# Nanobody mutations against L-rhamnose mutarotase

The target is L-rhamnose mutarotase from Halobacteria.

Target sequence: MARIAFHLEIADGQREAYREAHEDVPEWLEEAYLDSDAGLETYSVFEQDGHVFGFMELEDPEAIEEVMETSDAQARWAEQMDGITVDDDSDQWMDEVYRMI

Starting nanobody, numbered sequentially like the target: EVQLVESGGGLVKPGGSLRLSCAASGFTFDKRTMAWFRQAPGKEREFVSAIGARGKTYYADSVKGRFTISRDNAKNSLYLQMNSLRAEDTAVYYCAAKRSLFVVLRDFGSAVWGQGTLVTVSS

Co-folded model of the target and the binder:
Amino acid sequence: MARIAFHLEIADGQREAYREAHEDVPEWLEEAYLDSDAGLETYSVFEQDGHVFGFMELEDPEAIEEVMETSDAQARWAEQMDGITVDDDSDQWMDEVYRMI
Amino acid sequence: EVQLVESGGGLVKPGGSLRLSCAASGFTFDKRTMAWFRQAPGKEREFVSAIGARGKTYYADSVKGRFTISRDNAKNSLYLQMNSLRAEDTAVYYCAAKRSLFVVLRDFGSAVWGQGTLVTVSS
Repeated sequence: MARIAFHLEIADGQREAYREAHEDVPEWLEEAYLDSDAGLETYSVFEQDGHVFGFMELEDPEAIEEVMETSDAQARWAEQMDGITVDDDSDQWMDEVYRMI
Repeated sequence: EVQLVESGGGLVKPGGSLRLSCAASGFTFDKRTMAWFRQAPGKEREFVSAIGARGKTYYADSVKGRFTISRDNAKNSLYLQMNSLRAEDTAVYYCAAKRSLFVVLRDFGSAVWGQGTLVTVSS
């Protein structure tokens, strides 16, 4: 079971918009992730002070990456999030530096 | 600052081969999806191939089976091996680094771009 995480920043003044977008995440986006071959077990997104941390536990990180790189659902979601997150090289995959369990 | 420098272009006969290289600096190369695009004279820039941070490869239908993308993270380098070249492959080839995890490959529009290397396929 792999664990992967990312960080991103919310655009200035857009924290409420970011939180509102996640109050009712569309089924078509969730289905794209859950119906993939990734074996997604959990996906949580945390936010504080305009910094977002996402965490997934799954069997195949390449399969979830394929959803994120190629799916129509991801493209549609990215259009809805346009202007809400910072679009620069600050968003990236993070290294796992410790695992207790 | 982010820099991408392409090389390896040139003149080649149909059926021939070329290997393009891209030297990258100024960012965390191994954490980023990298791609090749090309632009023929009078045409829109088009997707050729991409390779993800974990090594998964993607190809446009027009180049599948003929082109092979690869990366060497120790050298911060991206490569495109082009075989069975055709006149239609004539273009300026660009190396690109994806700036966002959440932008799909076909919408690579805010990527950082190199200056390009010219490939000419001609008798």

All structures and outcomes here are computed predictions, plausible but untested by experiment.

## Gly52→Leu and Leu101→Ile

In the starting binder, the first reference, Gly52 in CDR2 grazes target Glu65, while Leu101 in CDR3 lies against target Phe6, Asp91, Gln92 and Trp93. The expectation is that this pair weakens binding. Leu52 meets target Glu65 and Glu69, possibly crowding binder Tyr58, which leaves Glu69 and hydrogen-bonds to target Glu66. Ile101 keeps most of leucine's contacts.

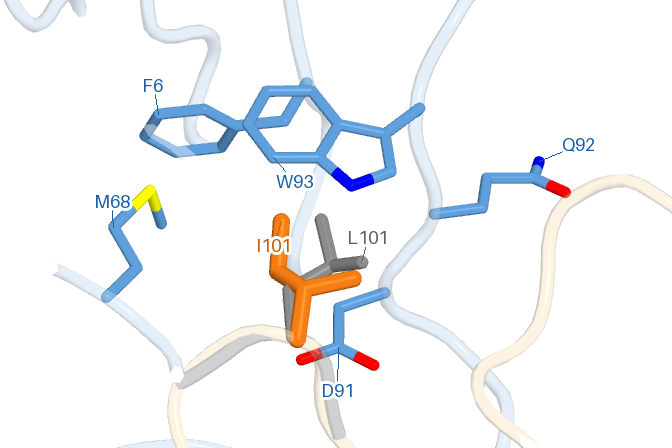
Leu101→Ile near target Phe6, Asp91 and Trp93, with the old side chain gray, the new one orange and target residues blue. Throughout, dashed lines are the polar contacts of just the one model drawn; the text goes by what most predictions agree on, which may be fewer bonds.

## Gly52→Ser and Ala53→Pro

Both original CDR2 residues lightly touch target Glu65. The model indicates greatly impaired binding for this mutant. It yields no reliable pose, so contacts cannot explain the result, although replacing flexible glycine and adding rigid proline could distort the loop.

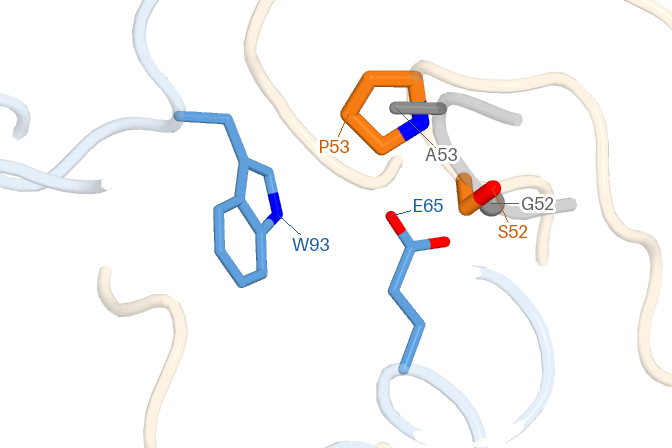
Gly52→Ser and Ala53→Pro near target Glu65 and Trp93.

## Lys56→Ser and Leu101→Ile

Lys56 in CDR2 rests on target Glu62 and forms a salt bridge with target Glu66; Leu101 covers the target's Phe6–Trp93 patch. The predicted effect is to boost binding, and this mutant becomes the reference. Ser56 hydrogen-bonds to target Glu65 through both backbone and side chain, and the backbone of binder Arg54 joins in. Ile101 stays on the aromatic patch. A small hydroxyl side chain may let CDR2 close around Glu65, but neither mutation is tested alone.

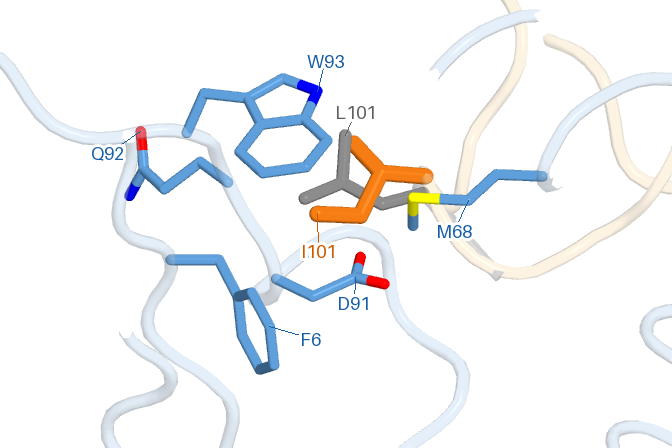
Leu101→Ile near target Phe6, Met68, Asp91 and Trp93.

## Lys98→Glu and Ile101→Arg

In CDR3, Lys98 forms a salt bridge with target Glu69, and Ile101 contacts target Phe6 and Trp93. Per the model, the pair probably impairs recognition severely. No dependable complex emerges. Plausibly, Glu98 repels Glu69, while arginine brings charge to a hydrophobic patch.

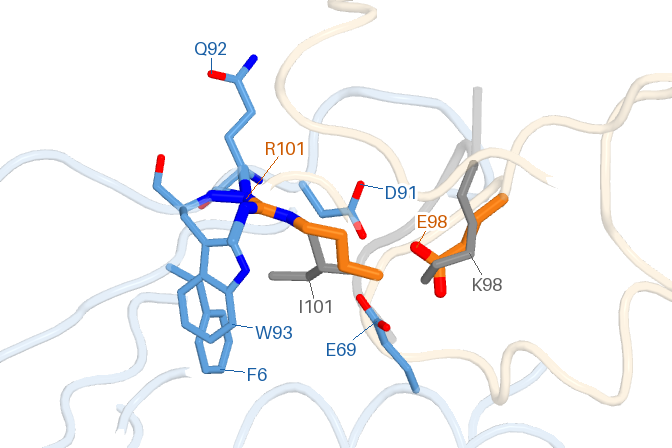
Lys98→Glu and Ile101→Arg near target Phe6, Glu69 and Trp93.

## Ala53→His and Leu105→Tyr

The backbone of Ala53 hydrogen-bonds to target Glu65. Leu105 in CDR3 rests on target Glu69, and their backbones are hydrogen-bonded. These mutations are expected to weaken binding. Tyr105 adds contact with target Thr70, and His53 reaches target Trp93. Binder Arg54 loses target Ile4, Trp93 and its bond to Glu65, suggesting that histidine displaces its neighbor.

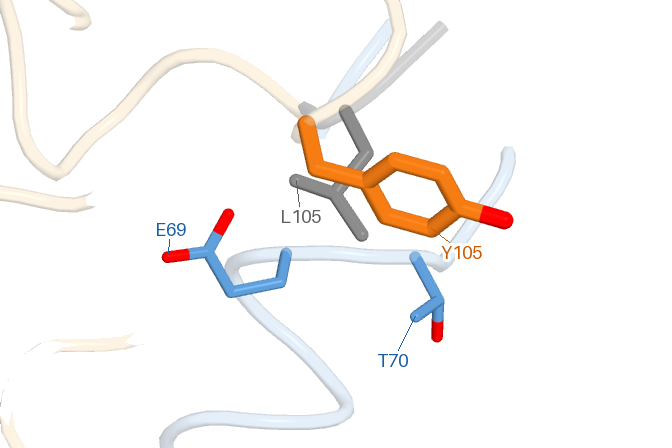
Leu105→Tyr beside target Glu69 and Thr70.

## Leu105→Trp and Arg106→Ile

Leu105 sits on target Glu69, and Arg106 in CDR3 pairs with target Asp72. The model reports impaired binding. Trp105 keeps the backbone bond and extends to target Thr70, but Ile106 finds no lasting partner. The added surface may not repay the lost salt bridge.

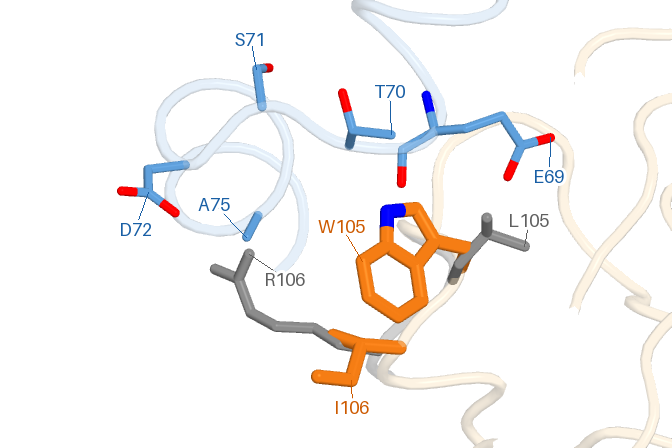
Leu105→Trp and Arg106→Ile near target Glu69, Thr70 and Asp72.

## Phe102→Trp and Asp107→Leu

In CDR3, Phe102 nestles among target Phe6, Leu8, Met68 and Asp91, while Asp107 skims target Ala75. The computed effect is to reduce binding sharply. The mutant cannot be placed reliably. Tryptophan may fit the hydrophobic site poorly, though Leu107 could also contribute.

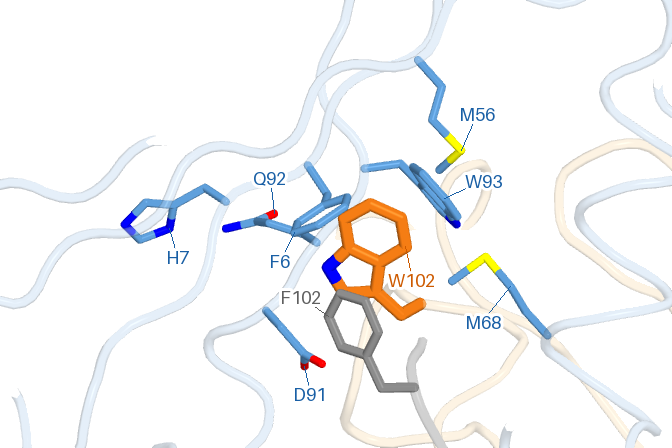
Phe102→Trp, overlaid on the reference pose, near target Phe6, Met68 and Trp93.

## Phe102→Trp and Leu105→Arg

Phe102 occupies that hydrophobic site, and Leu105 holds the backbone of target Glu69. According to the model, recognition probably suffers greatly. Trp102 still reaches target Phe6, Leu8 and Met68, but Arg105 makes no stable contact, and binder Arg106 loses target Asp72. Either mutation could be shifting CDR3 off the target.

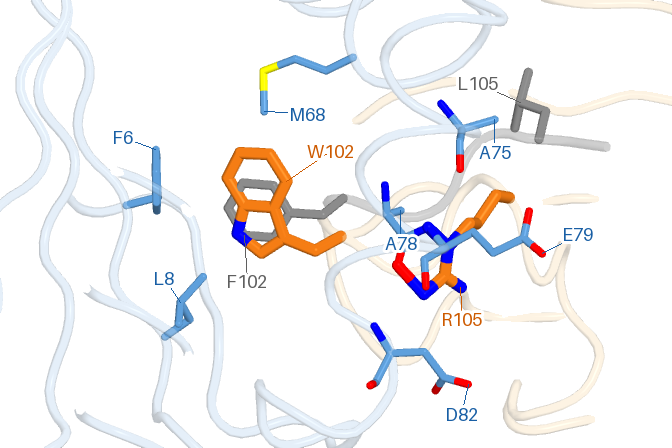
Phe102→Trp and Leu105→Arg with target Phe6, Leu8, Met68 and Ala75.

## Lys31→Val and Gly55→His

Lys31 in CDR1 lies on target Trp93 and forms a salt bridge with target Asp95. Gly55 in CDR2 brushes target Glu62 and Glu65. The prediction is that this pair weakens binding. Val31 keeps Trp93 but loses the salt bridge, and His55 remains marginal. Lost charge pairing or a stiffer CDR2 may be responsible.

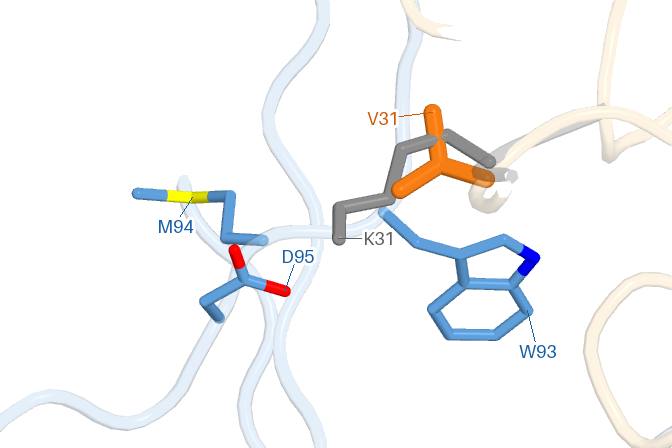
Lys31→Val near target Trp93, Met94 and Asp95.

## Lys31→Asn and Asp107→Trp

Lys31 engages target Trp93 and Asp95, whereas Asp107 hardly reaches target Ala75. Modelling gives severely impaired binding. With no trustworthy pose, the cause is unclear. Both mutants replacing Asp107 fare very poorly, so it may support the shape of CDR3.

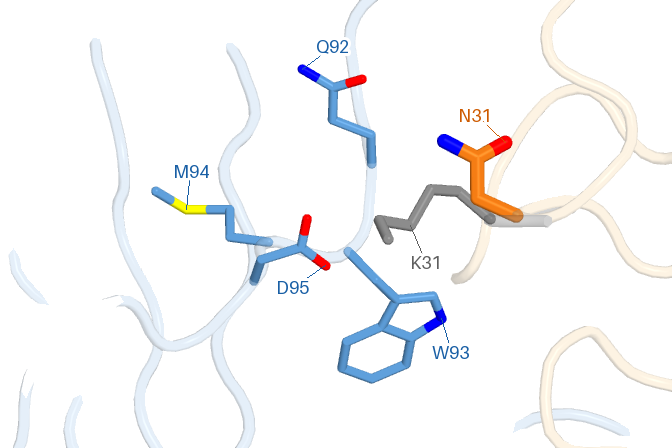
Lys31→Asn near target Gln92, Trp93 and Asp95.

## Lys31→Arg and Leu105→Phe

Lys31 contacts target Trp93 and Asp95, and Leu105 contacts target Glu69. Together, the mutations greatly reduce predicted binding. Arg31 retains the salt bridge but leaves Trp93, while Phe105 keeps the backbone bond and adds target Thr70. These modest changes do not explain so large a decline.

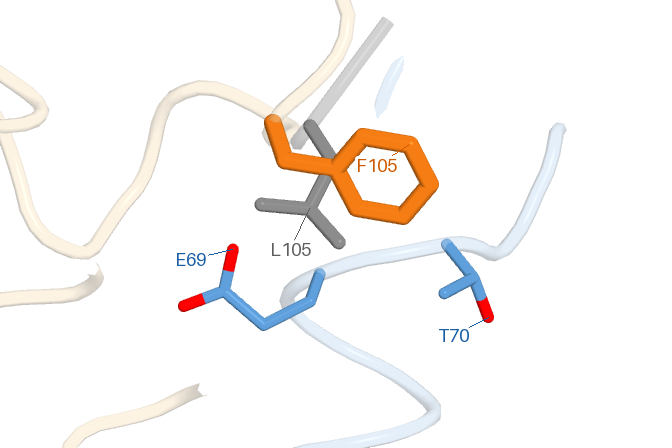
Leu105→Phe beside target Glu69 and Thr70.

## Phe102→Asp and Leu105→His

Phe102 lies against target Phe6, Leu8 and Met68, and Leu105 against target Glu69. Per the model, this mutant probably recognizes the target far less well. No credible pose is found. Burying aspartate among nonpolar side chains is probably costly, although the share due to His105 is unknown.

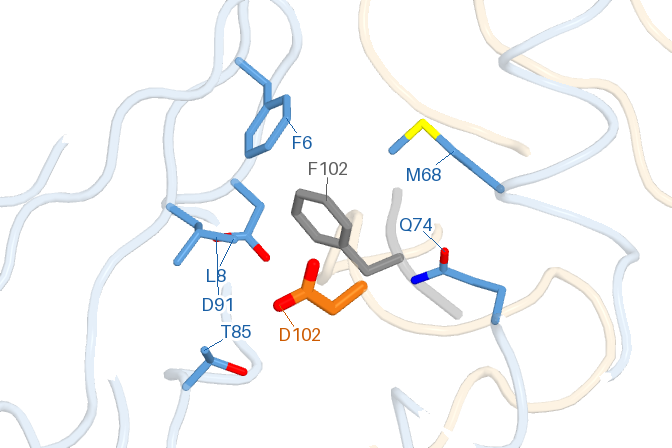
Phe102→Asp near target Phe6, Leu8, Met68 and Asp91.

## Ser56→Gly and Arg106→Asp

Ser56 hydrogen-bonds to target Glu65, and Arg106 pairs with target Asp72. The expected result is weaker binding. Gly56 bonds through its backbone to target Glu62 instead, and Asp106 has no persistent contact. Losing the hydroxyl and placing a negative charge near Asp72 may both matter.

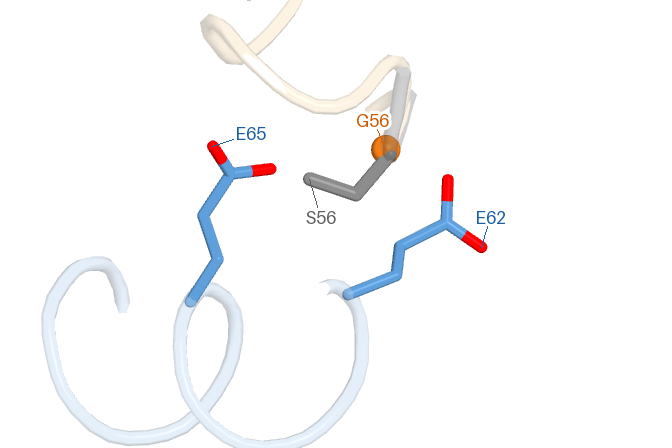
Ser56→Gly beside target Glu62 and Glu65.

## Arg54→Phe and Val104→Asn

Arg54 in CDR2 stretches across target Ile4, Pro61, Glu65 and Trp93. Val104 in CDR3 touches target Glu69, Gln74 and Ala75. The model indicates improved binding, and this mutant becomes the reference.

Phe54 preserves arginine's contacts, including the backbone bond to Glu65, and adds target Glu62. Asn104 hydrogen-bonds to the backbones of target Met68 and Ser71, while binder Arg106 gains target Thr70 and Ala75. A ring plausibly suits the largely nonpolar patch, and an amide can satisfy exposed backbone groups as valine cannot. Their separate contributions are unresolved.

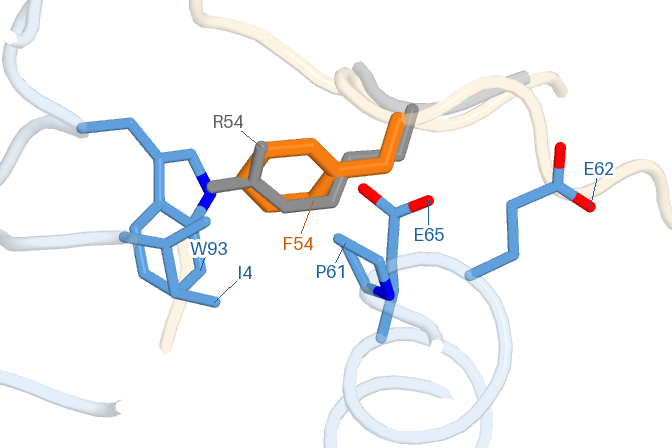
Arg54→Phe near target Ile4, Pro61, Glu65 and Trp93.

## Lys31→Asp and Lys98→His

These lysines form salt bridges with target Asp95 and Glu69, respectively. The modelled effect of replacing them is to reduce binding. Both bridges disappear, although binder Arg32 gains bonds to target Asp89 and Asp91. Removing positive charge probably suits this acidic surface poorly.

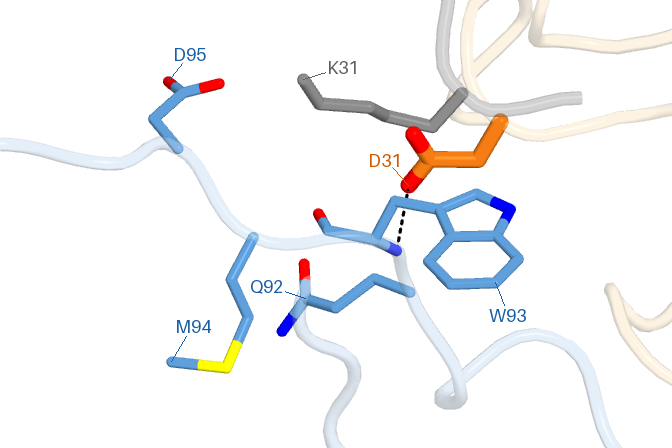
Lys31→Asp near target Gln92, Trp93 and Asp95.

## Val103→Ala and Leu105→Ile

Val103 in CDR3 only grazes target Met68 and Glu69, while Leu105 bonds to the Glu69 backbone. According to the model, recognition probably stays about the same, and the reference is retained. Ile105 reproduces leucine's contacts, and Ala103 remains peripheral. Binder Asn104 loses some packing and its bond to Met68, perhaps offset by new Glu69 contacts from binder Tyr58 and Lys98.

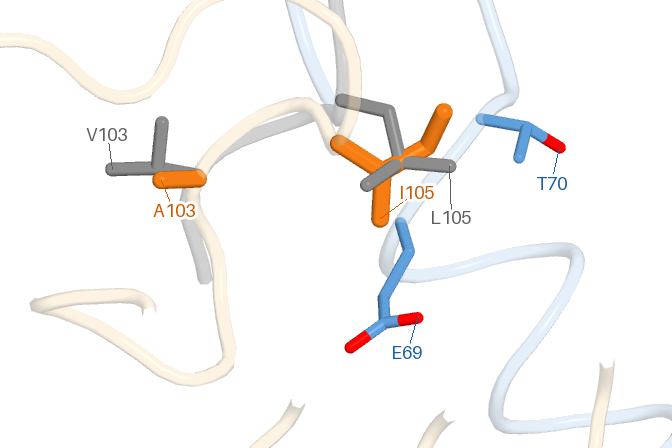
Val103→Ala and Leu105→Ile near target Glu69 and Thr70.

## Gly52→Leu and Val103→Ala

Gly52 makes glancing contact with target Glu65, as Val103 does with target Met68 and Glu69. This pair is predicted to weaken binding. Leu52 presses on Glu65 and Glu69, binder Ser56 switches from Glu65 to target Glu62, and binder Tyr58 leaves Glu69. Since Ala103 is tolerated in the preceding mutant, crowding by leucine is the likelier cause.

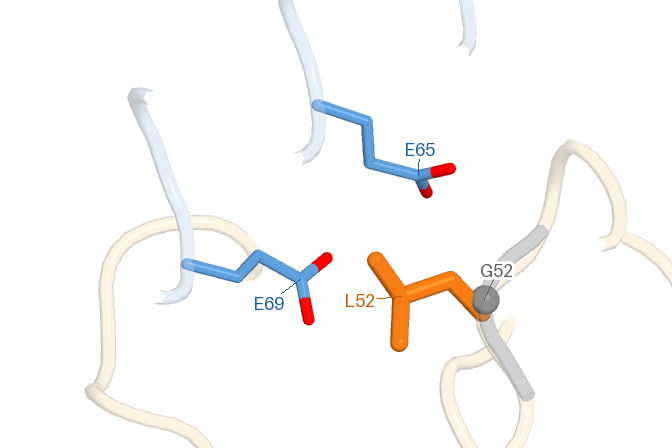
Gly52→Leu beside target Glu65 and Glu69.

## Gly52→Leu and Ala53→Val

Gly52 borders target Glu65, to which the Ala53 backbone hydrogen-bonds. The model returns impaired binding. Val53 keeps that bond and reaches target Trp93, but binder Ser56 and Tyr58 again lose target Glu65 and Glu69, respectively. The repetition suggests that position 52 has little room for leucine.

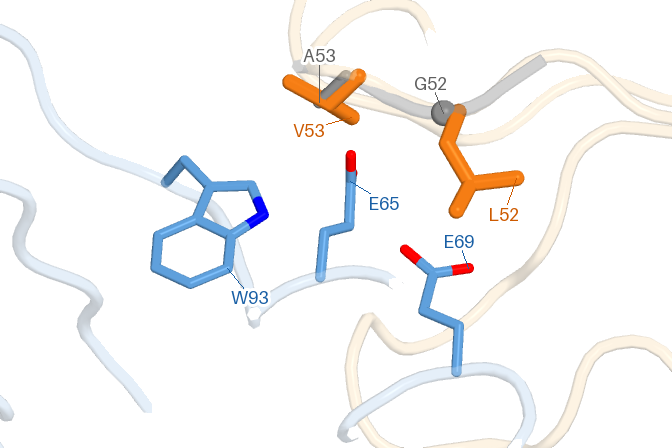
Gly52→Leu and Ala53→Val near target Glu65, Glu69 and Trp93.

## Arg54→Phe, Lys56→Ser, Leu101→Ile and Val104→Asn combined

The best design carries these four mutations. It has a confidently modelled interface and is predicted to bind far better than the starting nanobody.

Final sequence: EVQLVESGGGLVKPGGSLRLSCAASGFTFDKRTMAWFRQAPGKEREFVSAIGAFGSTYYADSVKGRFTISRDNAKNSLYLQMNSLRAEDTAVYYCAAKRSIFVNLRDFGSAVWGQGTLVTVSS

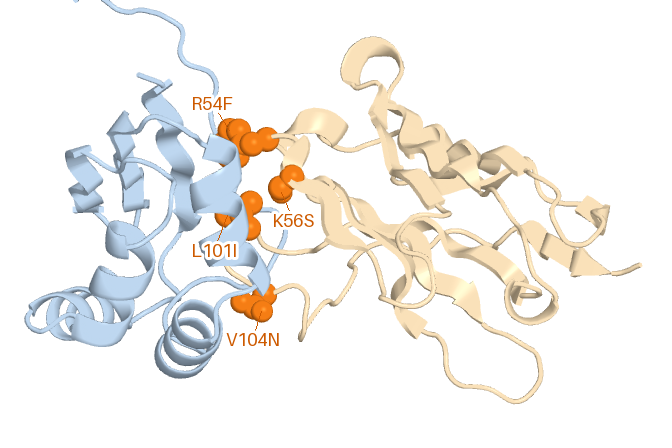
The final complex, with the target pale blue, the binder pale orange and the mutated side chains as orange spheres.

The predictions favor a binder with a hydrophobic center and positive charges around it. Binder Phe54, Ile101 and Phe102 together cover target Ile4, Phe6, Leu8, Met68 and Trp93. Binder Lys31, Arg32, Lys98, Arg99 and Arg106 pair with target Asp95, Asp89, Glu69, Asp87 and Asp72, respectively.

Hydrogen bonds complete the modelled interface. Small residues at binder positions 52, 53 and 56 appear to let the CDR2 backbone and the Ser56 hydroxyl surround target Glu65. In CDR3, an amide at 104 engages the target backbone, and leucine or isoleucine at 105 lies along target Glu69.

The predictions disfavor bulk at binder position 52, proline or larger residues at 53, charge at 101 or 102, tryptophan at 102, and aromatic residues or arginine at 105. They also disfavor replacing binder Lys31, Lys98, Arg106 or Asp107. Because every mutant changes two positions, each of these preferences remains an inference.